User: A phenylalanine sits in a loop at the N-terminal end of this methyltransferase target. How does the 94-residue minibinder meet it?

Target: MKKFIINNYLEDIRKKIPAYDLMLEIIFNSILKVKTDISQIKNILAIGGQSFEAKNLSKIYNNSKITIVEPSEIMLNIVKNECKDLKNLEYICDKFENYKNNKNFQLCLCLLVLQFVENPRSFLEKIYNSLDKNSLFIISIFSNKQLAYWKEFALSRGAKKEQVEKTFNNQSEIMNVLSPDYTETLLKGIGFLKVEKICEILSVDMWIAEK

Starting binder: MTKEELMADIEALIAEAQDLLEKKENPDKVHDLIIQAMINQDELADILEKELAEVDEGDEDAKKQLEEDIDRNDDLYDQIEELKDNNWLFMFKH

Co-folded model of the target and the binder:
Amino acid sequence: MKKFIINNYLEDIRKKIPAYDLMLEIIFNSILKVKTDISQIKNILAIGGQSFEAKNLSKIYNNSKITIVEPSEIMLNIVKNECKDLKNLEYICDKFENYKNNKNFQLCLCLLVLQFVENPRSFLEKIYNSLDKNSLFIISIFSNKQLAYWKEFALSRGAKKEQVEKTFNNQSEIMNVLSPDYTETLLKGIGFLKVEKICEILSVDMWIAEK
Amino acid sequence: MTKEELMADIEALIAEAQDLLEKKENPDKVHDLIIQAMINQDELADILEKELAEVDEGDEDAKKQLEEDIDRNDDLYDQIEELKDNNWLFMFKH
Repeated sequence: MKKFIINNYLEDIRKKIPAYDLMLEIIFNSILKVKTDISQIKNILAIGGQSFEAKNLSKIYNNSKITIVEPSEIMLNIVKNECKDLKNLEYICDKFENYKNNKNFQLCLCLLVLQFVENPRSFLEKIYNSLDKNSLFIISIFSNKQLAYWKEFALSRGAKKEQVEKTFNNQSEIMNVLSPDYTETLLKGIGFLKVEKICEILSVDMWIAEK
Repeated sequence: MTKEELMADIEALIAEAQDLLEKKENPDKVHDLIIQAMINQDELADILEKELAEVDEGDEDAKKQLEEDIDRNDDLYDQIEELKDNNWLFMFKH
């Protein structure tokens, strides 16, 4: 008898994103400790942020306000329920493109989102304009690079063959095709400073940048 | 919800998701419809697992009905999996 195991849907992303847990550990256990002064972080933006991000941000920045922007009502309700005891979270059920921001952020996370955004340039420009001077931006993408290696990795982890092969053979049918070089060029061209690639693990790339 | 109500709800969710996919409309709504269908199918499977554990081996009519319900459940599962394969947000949003 076939059954979906909803409580394990995070296992699906781990099959497909080779650096998923490592990327999060690098952010929360290294980058944020080096690059931020907790006392200077008042407002945090987590675009597409999920429960693990929200919990860790709240733990580290317990006197900051954390804004979660997520267009899926179901996913946002999961975050709300899992984070119901946290008092410093604000939830926006909308696409970030439609969010009417009235504050400046000192930290923004945008992890594995940009490949689903219709206009990456205007999206990144809106993030840039939402940040204070000297703010930290952390971004990761699923790119068009190293797909053959990614395909075999994902299959070996038990990702569904049809989904992996569609990504490998027909990436433009399932997401915007992003190159790491194009993404880095966008970040620099918009005005982000100190754009630094932290890792490239198969088709997953992560940068930090400053305003 | 009863077994029959879950089956009807899953079918309605699948039909709406298929319609939106064919029109290439509202990918976030398609994503939410698929997740809700998965949640409902999880509950349906739990009910059928309980019925399977409790069925009287001597009751041939009950066994036959349960086999038909399991076959229907597995068909709904397969339709949801196909929707996931055709919704680009599922690959990397979760």

Model: The binder's second and third helices surround that residue, target F4, with M38, Q41, Y77, I80 and E81. Binder acids pair with target K2, K3 and K160, while the binder's tail reaches a hydrophobic patch around target F116. All structures and outcomes here are computed predictions, not laboratory measurements. Each step mutates the template, meaning the best design so far.

User: How would L48A with F92Y change the interaction?

Model: The pair is predicted to weaken it, so the template stays. Binder L48 rests on target M1, and F92 sits among target I17, F116, F142 and M175. The variant has no reliable placement. Either the shortened side chain or a hydroxyl in greasy surroundings could be responsible.

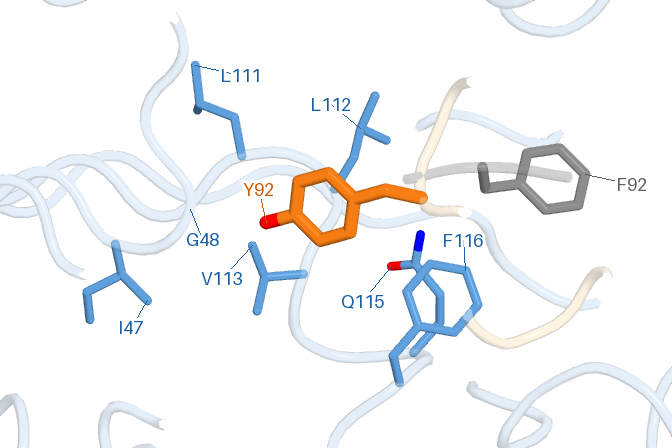
F92Y, overlaid on the earlier pose, with the old side chain gray, the new one orange, and target residues including L111, L112 and F116 blue. Throughout, dashed lines are the polar contacts of just the one model drawn; the text follows the consensus of the predictions, so the two can differ.

User: Does binding survive E81Q intact?

Model: No, it is expected to weaken, and E81 stays. The glutamate lies against target F4 and forms a salt bridge with target K160. Glutamine has a similar shape without the charge, suggesting that the charge matters, though the variant's pose is too uncertain to tell.

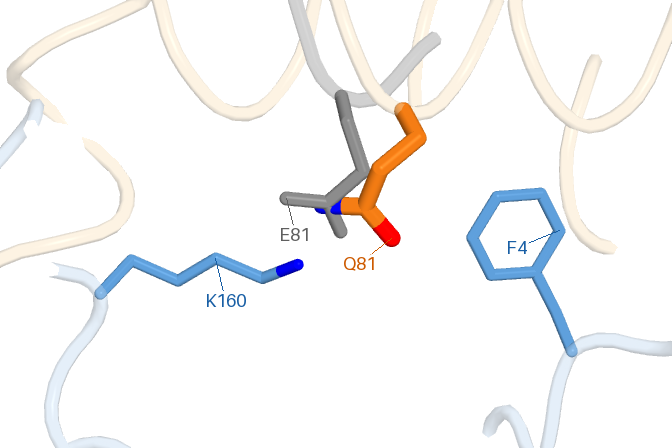
E81Q beside target F4 and K160.

User: Does D74T with I80L compromise binding relative to the template?

Model: Yes, predicted binding suffers, and both are dropped. Binder D74 touches target M1 and hydrogen-bonds to the backbone of target K2, while I80 meets target F4. The variant cannot be placed with confidence, and neither mutation can be singled out.

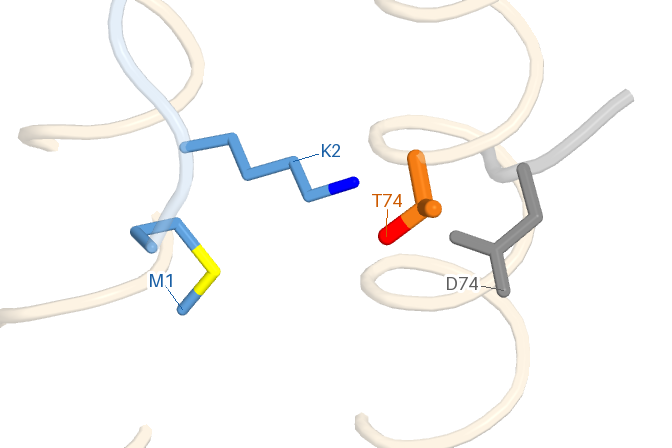
D74T beside target M1 and K2.

User: What would K84N do to the interaction?

Model: It would strengthen it greatly, by prediction, and N84 joins the template. The lysine only grazes target F4, D12 and Q163. Asparagine lies against target Y9 and hydrogen-bonds to it, with a backbone hydrogen bond to target Q163 as well. A short, neutral amide seems to fit beside this tyrosine better than a long, charged chain.

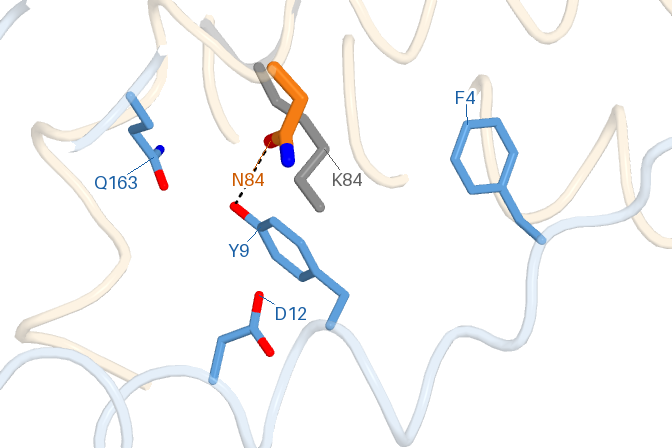
K84N with target F4, Y9, D12 and Q163.

User: Does binding hold up under D42E?

Model: Yes, and it is predicted to improve, so E42 is kept. Aspartate forms a salt bridge with target K3. Glutamate instead lies along target K3 and F4 and hydrogen-bonds to the backbone of target I6, probably thanks to its extra reach. Binder E49 picks up a salt bridge to that lysine.

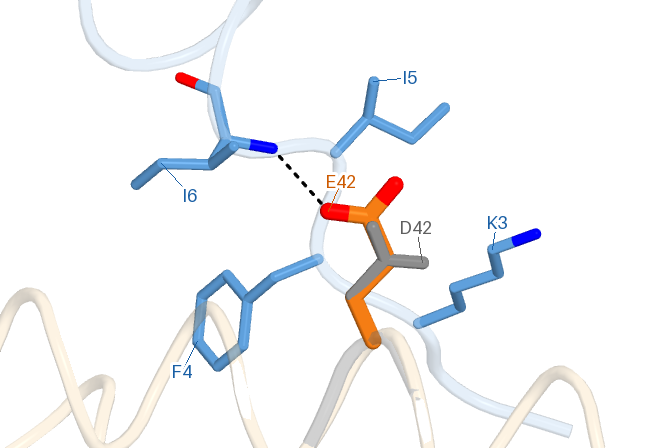
D42E, with the old binder overlaid on the new pose, beside target K3, F4, I5 and I6.

User: Does I35W compromise binding?

Model: Yes, modelled binding is weaker, so I35 remains. Isoleucine contacts target I6, Y9 and I74, and tryptophan adds target L10 and M75. However, binder N84 loses its hold on target Y9, and E42 its bond to target I6. The bulky ring apparently disturbs more than it adds.

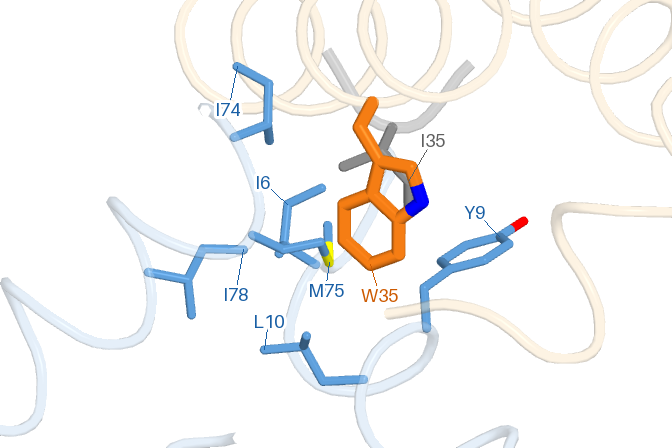
I35W among target I6, Y9, L10, I74, M75 and I78.

User: How would H94Y change the interaction?

Model: It likely wouldn't, according to the prediction, and H94 stays. Histidine touches target Y20 and L112. Tyrosine also reaches target I17 and Q50 and hydrogen-bonds to the target backbone at L111 and L112. The contacts don't explain why this brings no gain.

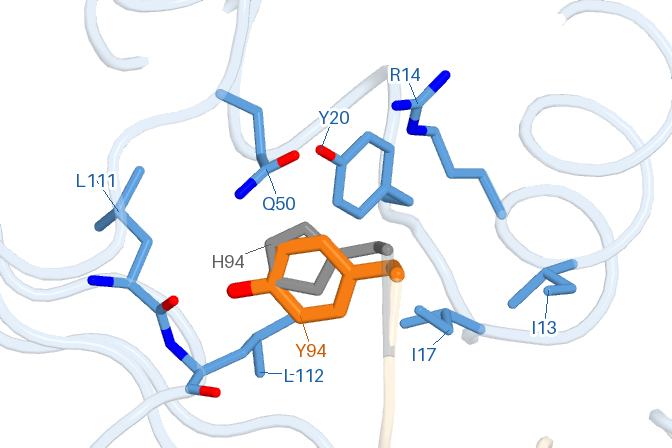
H94Y with target residues including I17, Y20, Q50, L111 and L112.

User: Does binding survive D85A intact?

Model: Yes, it is predicted to stay about level, and the template is unchanged. Alanine gives up a salt bridge with target K160 and only skims target Q163. That bridge seems dispensable, perhaps because binder E81 pairs with the same lysine.

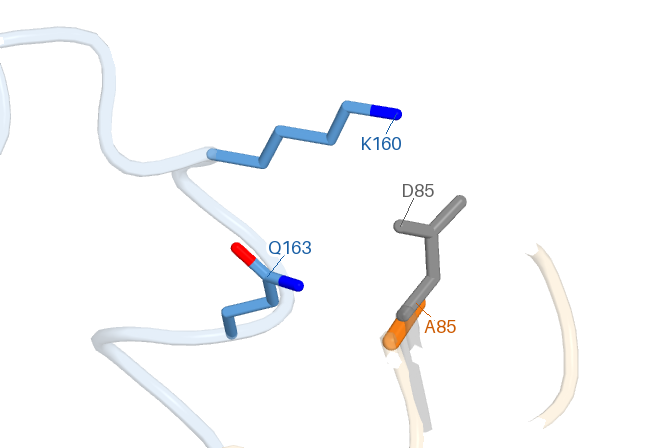
D85A near target K160 and Q163.

User: Does K93I cost any binding relative to the template?

Model: No, computed binding roughly matches it, and K93 stays. Lysine rests on target F116, whereas isoleucine just brushes target L112 and F116. The binder shifts, with its W88 leaving target K166 and I174 for K16, so gains and losses may cancel.

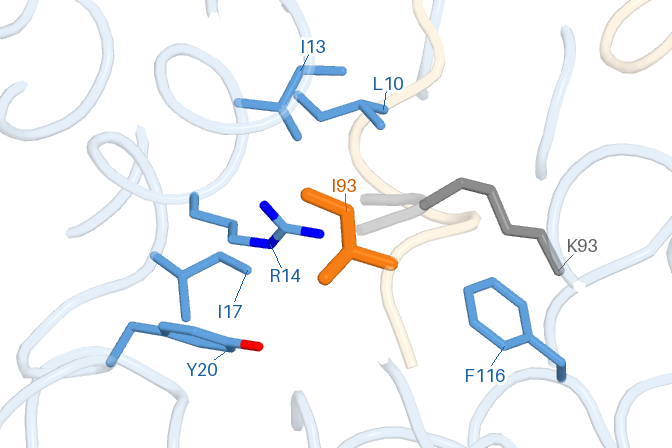
K93I with target L10, I13, R14, I17, Y20 and F116.

User: How would F90A affect the interaction?

Model: It is predicted to strengthen it, and A90 enters the template. Phenylalanine hardly reaches target I13, and alanine makes only glancing contact with target Y9, I13 and Q163. Elsewhere, binder E42 gains target I5, and M91 loses target W150. Removing an underused ring may let the tail settle, but the contacts offer no clear explanation.

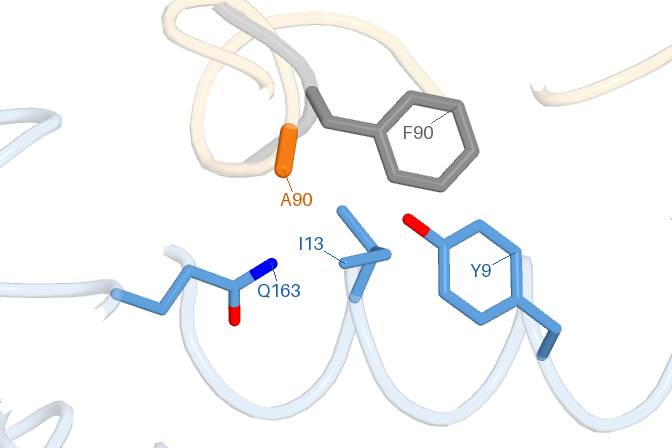
F90A near target Y9, I13 and Q163.

User: Does binding come through E42G with D74E intact?

Model: No, it weakens in the prediction, and neither is kept. Glycine loses the close fit against target K3, F4 and I5 and the bond to the target I6 backbone. Binder E74 still touches target K2, but loses the hydrogen bond there and the contact with target M1. Glycine can also loosen a helix, though either mutation could contribute.

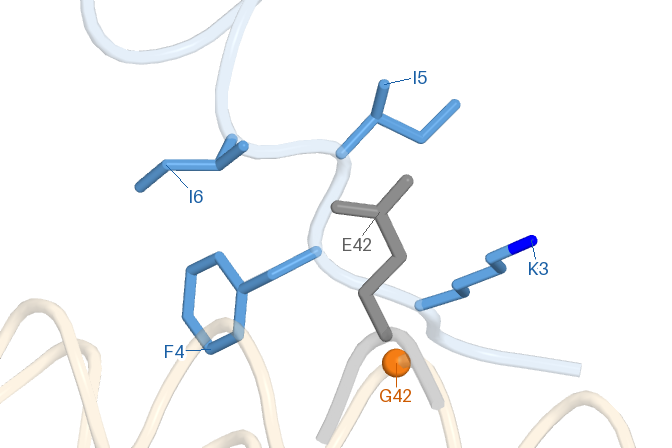
E42G beside target K3, F4, I5 and I6.

User: Does D78A with A90L compromise binding?

Model: Yes, the predicted loss is large, so the template stands. Binder D78 forms a salt bridge with target K2, while alanine finds no lasting contact. At binder position 90, leucine remains as peripheral as alanine, brushing target Y9 and K16. The lost charge pair and the added bulk are both plausible causes, and this step cannot separate them.

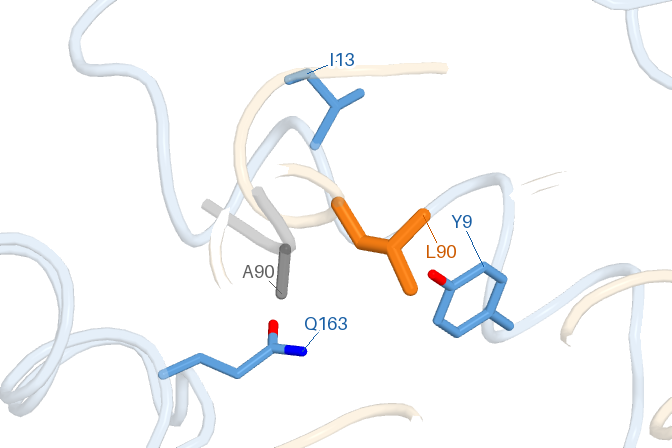
A90L near target Y9, I13 and Q163.

User: How would Q36K with W88P change the interaction?

Model: They are expected to strengthen it, and both are carried forward. Lysine settles against target I74, which glutamine scarcely reaches. Proline keeps tryptophan's contact with target I174 but not N170, and binder M91 gains target A159. Lysine's hydrocarbon stem may suit the isoleucine, and proline may stiffen the tail, but the credit belongs to the pair.

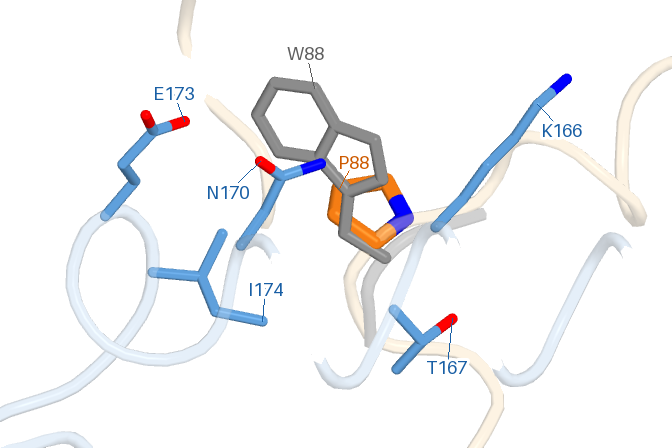
W88P with target K166, T167, N170, E173 and I174.

User: Does binding survive K93S intact?

Model: No, it is predicted to weaken, so K93 remains. Serine touches target I13 instead of F116, and the tail rearranges: binder F92 loses target I174, and H94 loses target I17 and a backbone hydrogen bond to target R14. Since isoleucine is tolerated on an earlier template, side-chain size or hydrophobicity may matter more than charge.

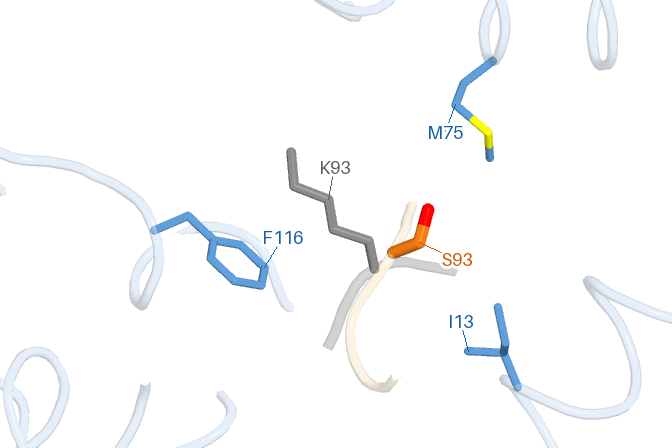
K93S with target I13, M75 and F116.

User: Does I39L compromise binding?

Model: No, predicted binding is about equal, and I39 stays. Isoleucine spans target I6 and I78, while leucine keeps only I6. A similar hydrophobic side chain appears sufficient.

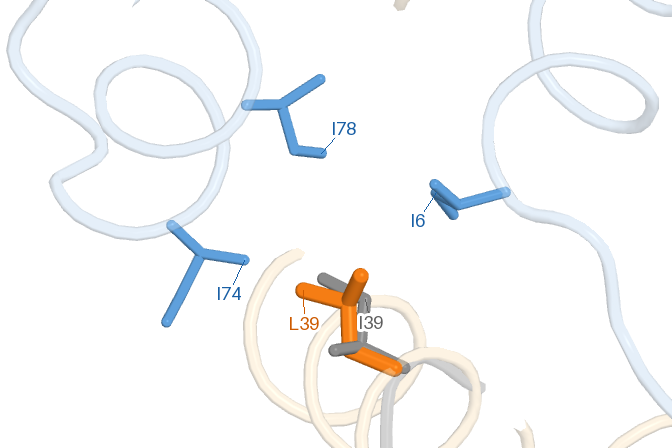
I39L among target I6, I74 and I78.

User: What would D74A do to the interaction?

Model: Little change is predicted, and the template keeps D74. Alanine still touches target K2 but loses the bond to its backbone and the contact with target M1. Those interactions thus seem optional. This casts some suspicion on I80L and E42G in the earlier pairs, although threonine and glutamate need not behave like alanine.

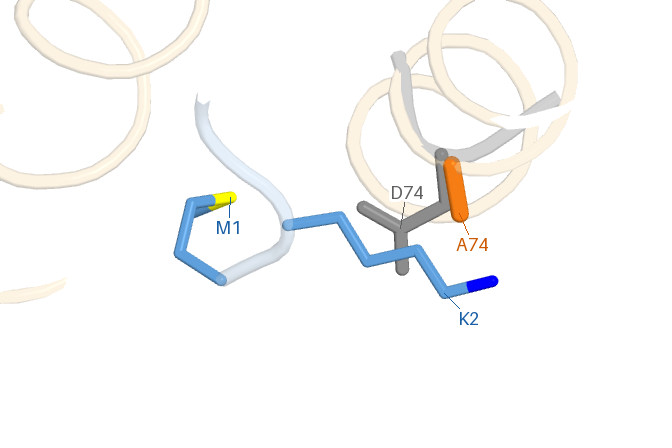
D74A beside target M1 and K2.

User: Which design comes out best overall?

Model: The template carrying Q36K, D42E, K84N, W88P and F90A. It is predicted to bind far better than the start, with a confidently modelled interface.

Its sequence: MTKEELMADIEALIAEAQDLLEKKENPDKVHDLIIKAMINQEELADILEKELAEVDEGDEDAKKQLEEDIDRNDDLYDQIEELNDNNPLAMFKH

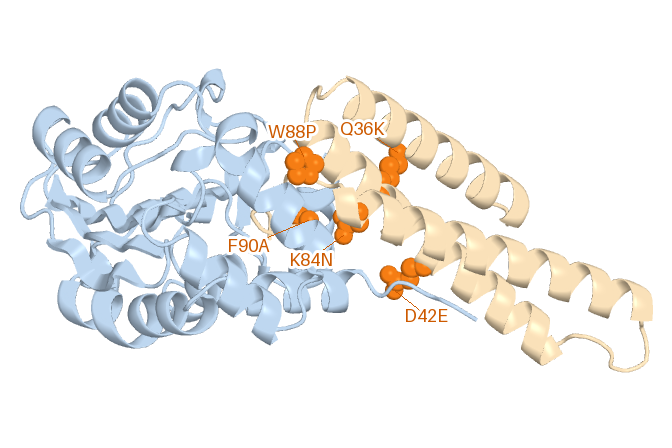
The whole final complex, with the target pale blue, the binder pale orange and the side chains that differ from the start as orange spheres.

User: So what does this target want from a binder?

Model: The predictions favor helices that enclose the target's N-terminal loop, with binder M38, Y77 and I80 around target F4, and Q41 and the long acid E42 bonding to the loop's backbone. The clearest single gain comes from a short amide at binder position 84, facing target Y9. Medium-sized aliphatic residues suit binder positions 35 and 39, beside target I6.

They also favor an acid at binder position 81 for target K160, and possibly at 78 for target K2, whereas the acids at 74 and 85 can each be spared. In the binder's tail, F92 occupies the patch formed by target F116, F142, W150 and M175. Alanine is favored over phenylalanine at 90, and P88 is favored together with K36.

The changes to avoid, on these predictions, are tryptophan at binder position 35, glutamine at 81 and serine at 93. Glycine at 42, tyrosine at 92, alanine at 78 and leucine at 90 are suspect, though each appears only in a pair. Extra contacts alone do not ensure better predicted binding, especially when they displace existing hydrogen bonds.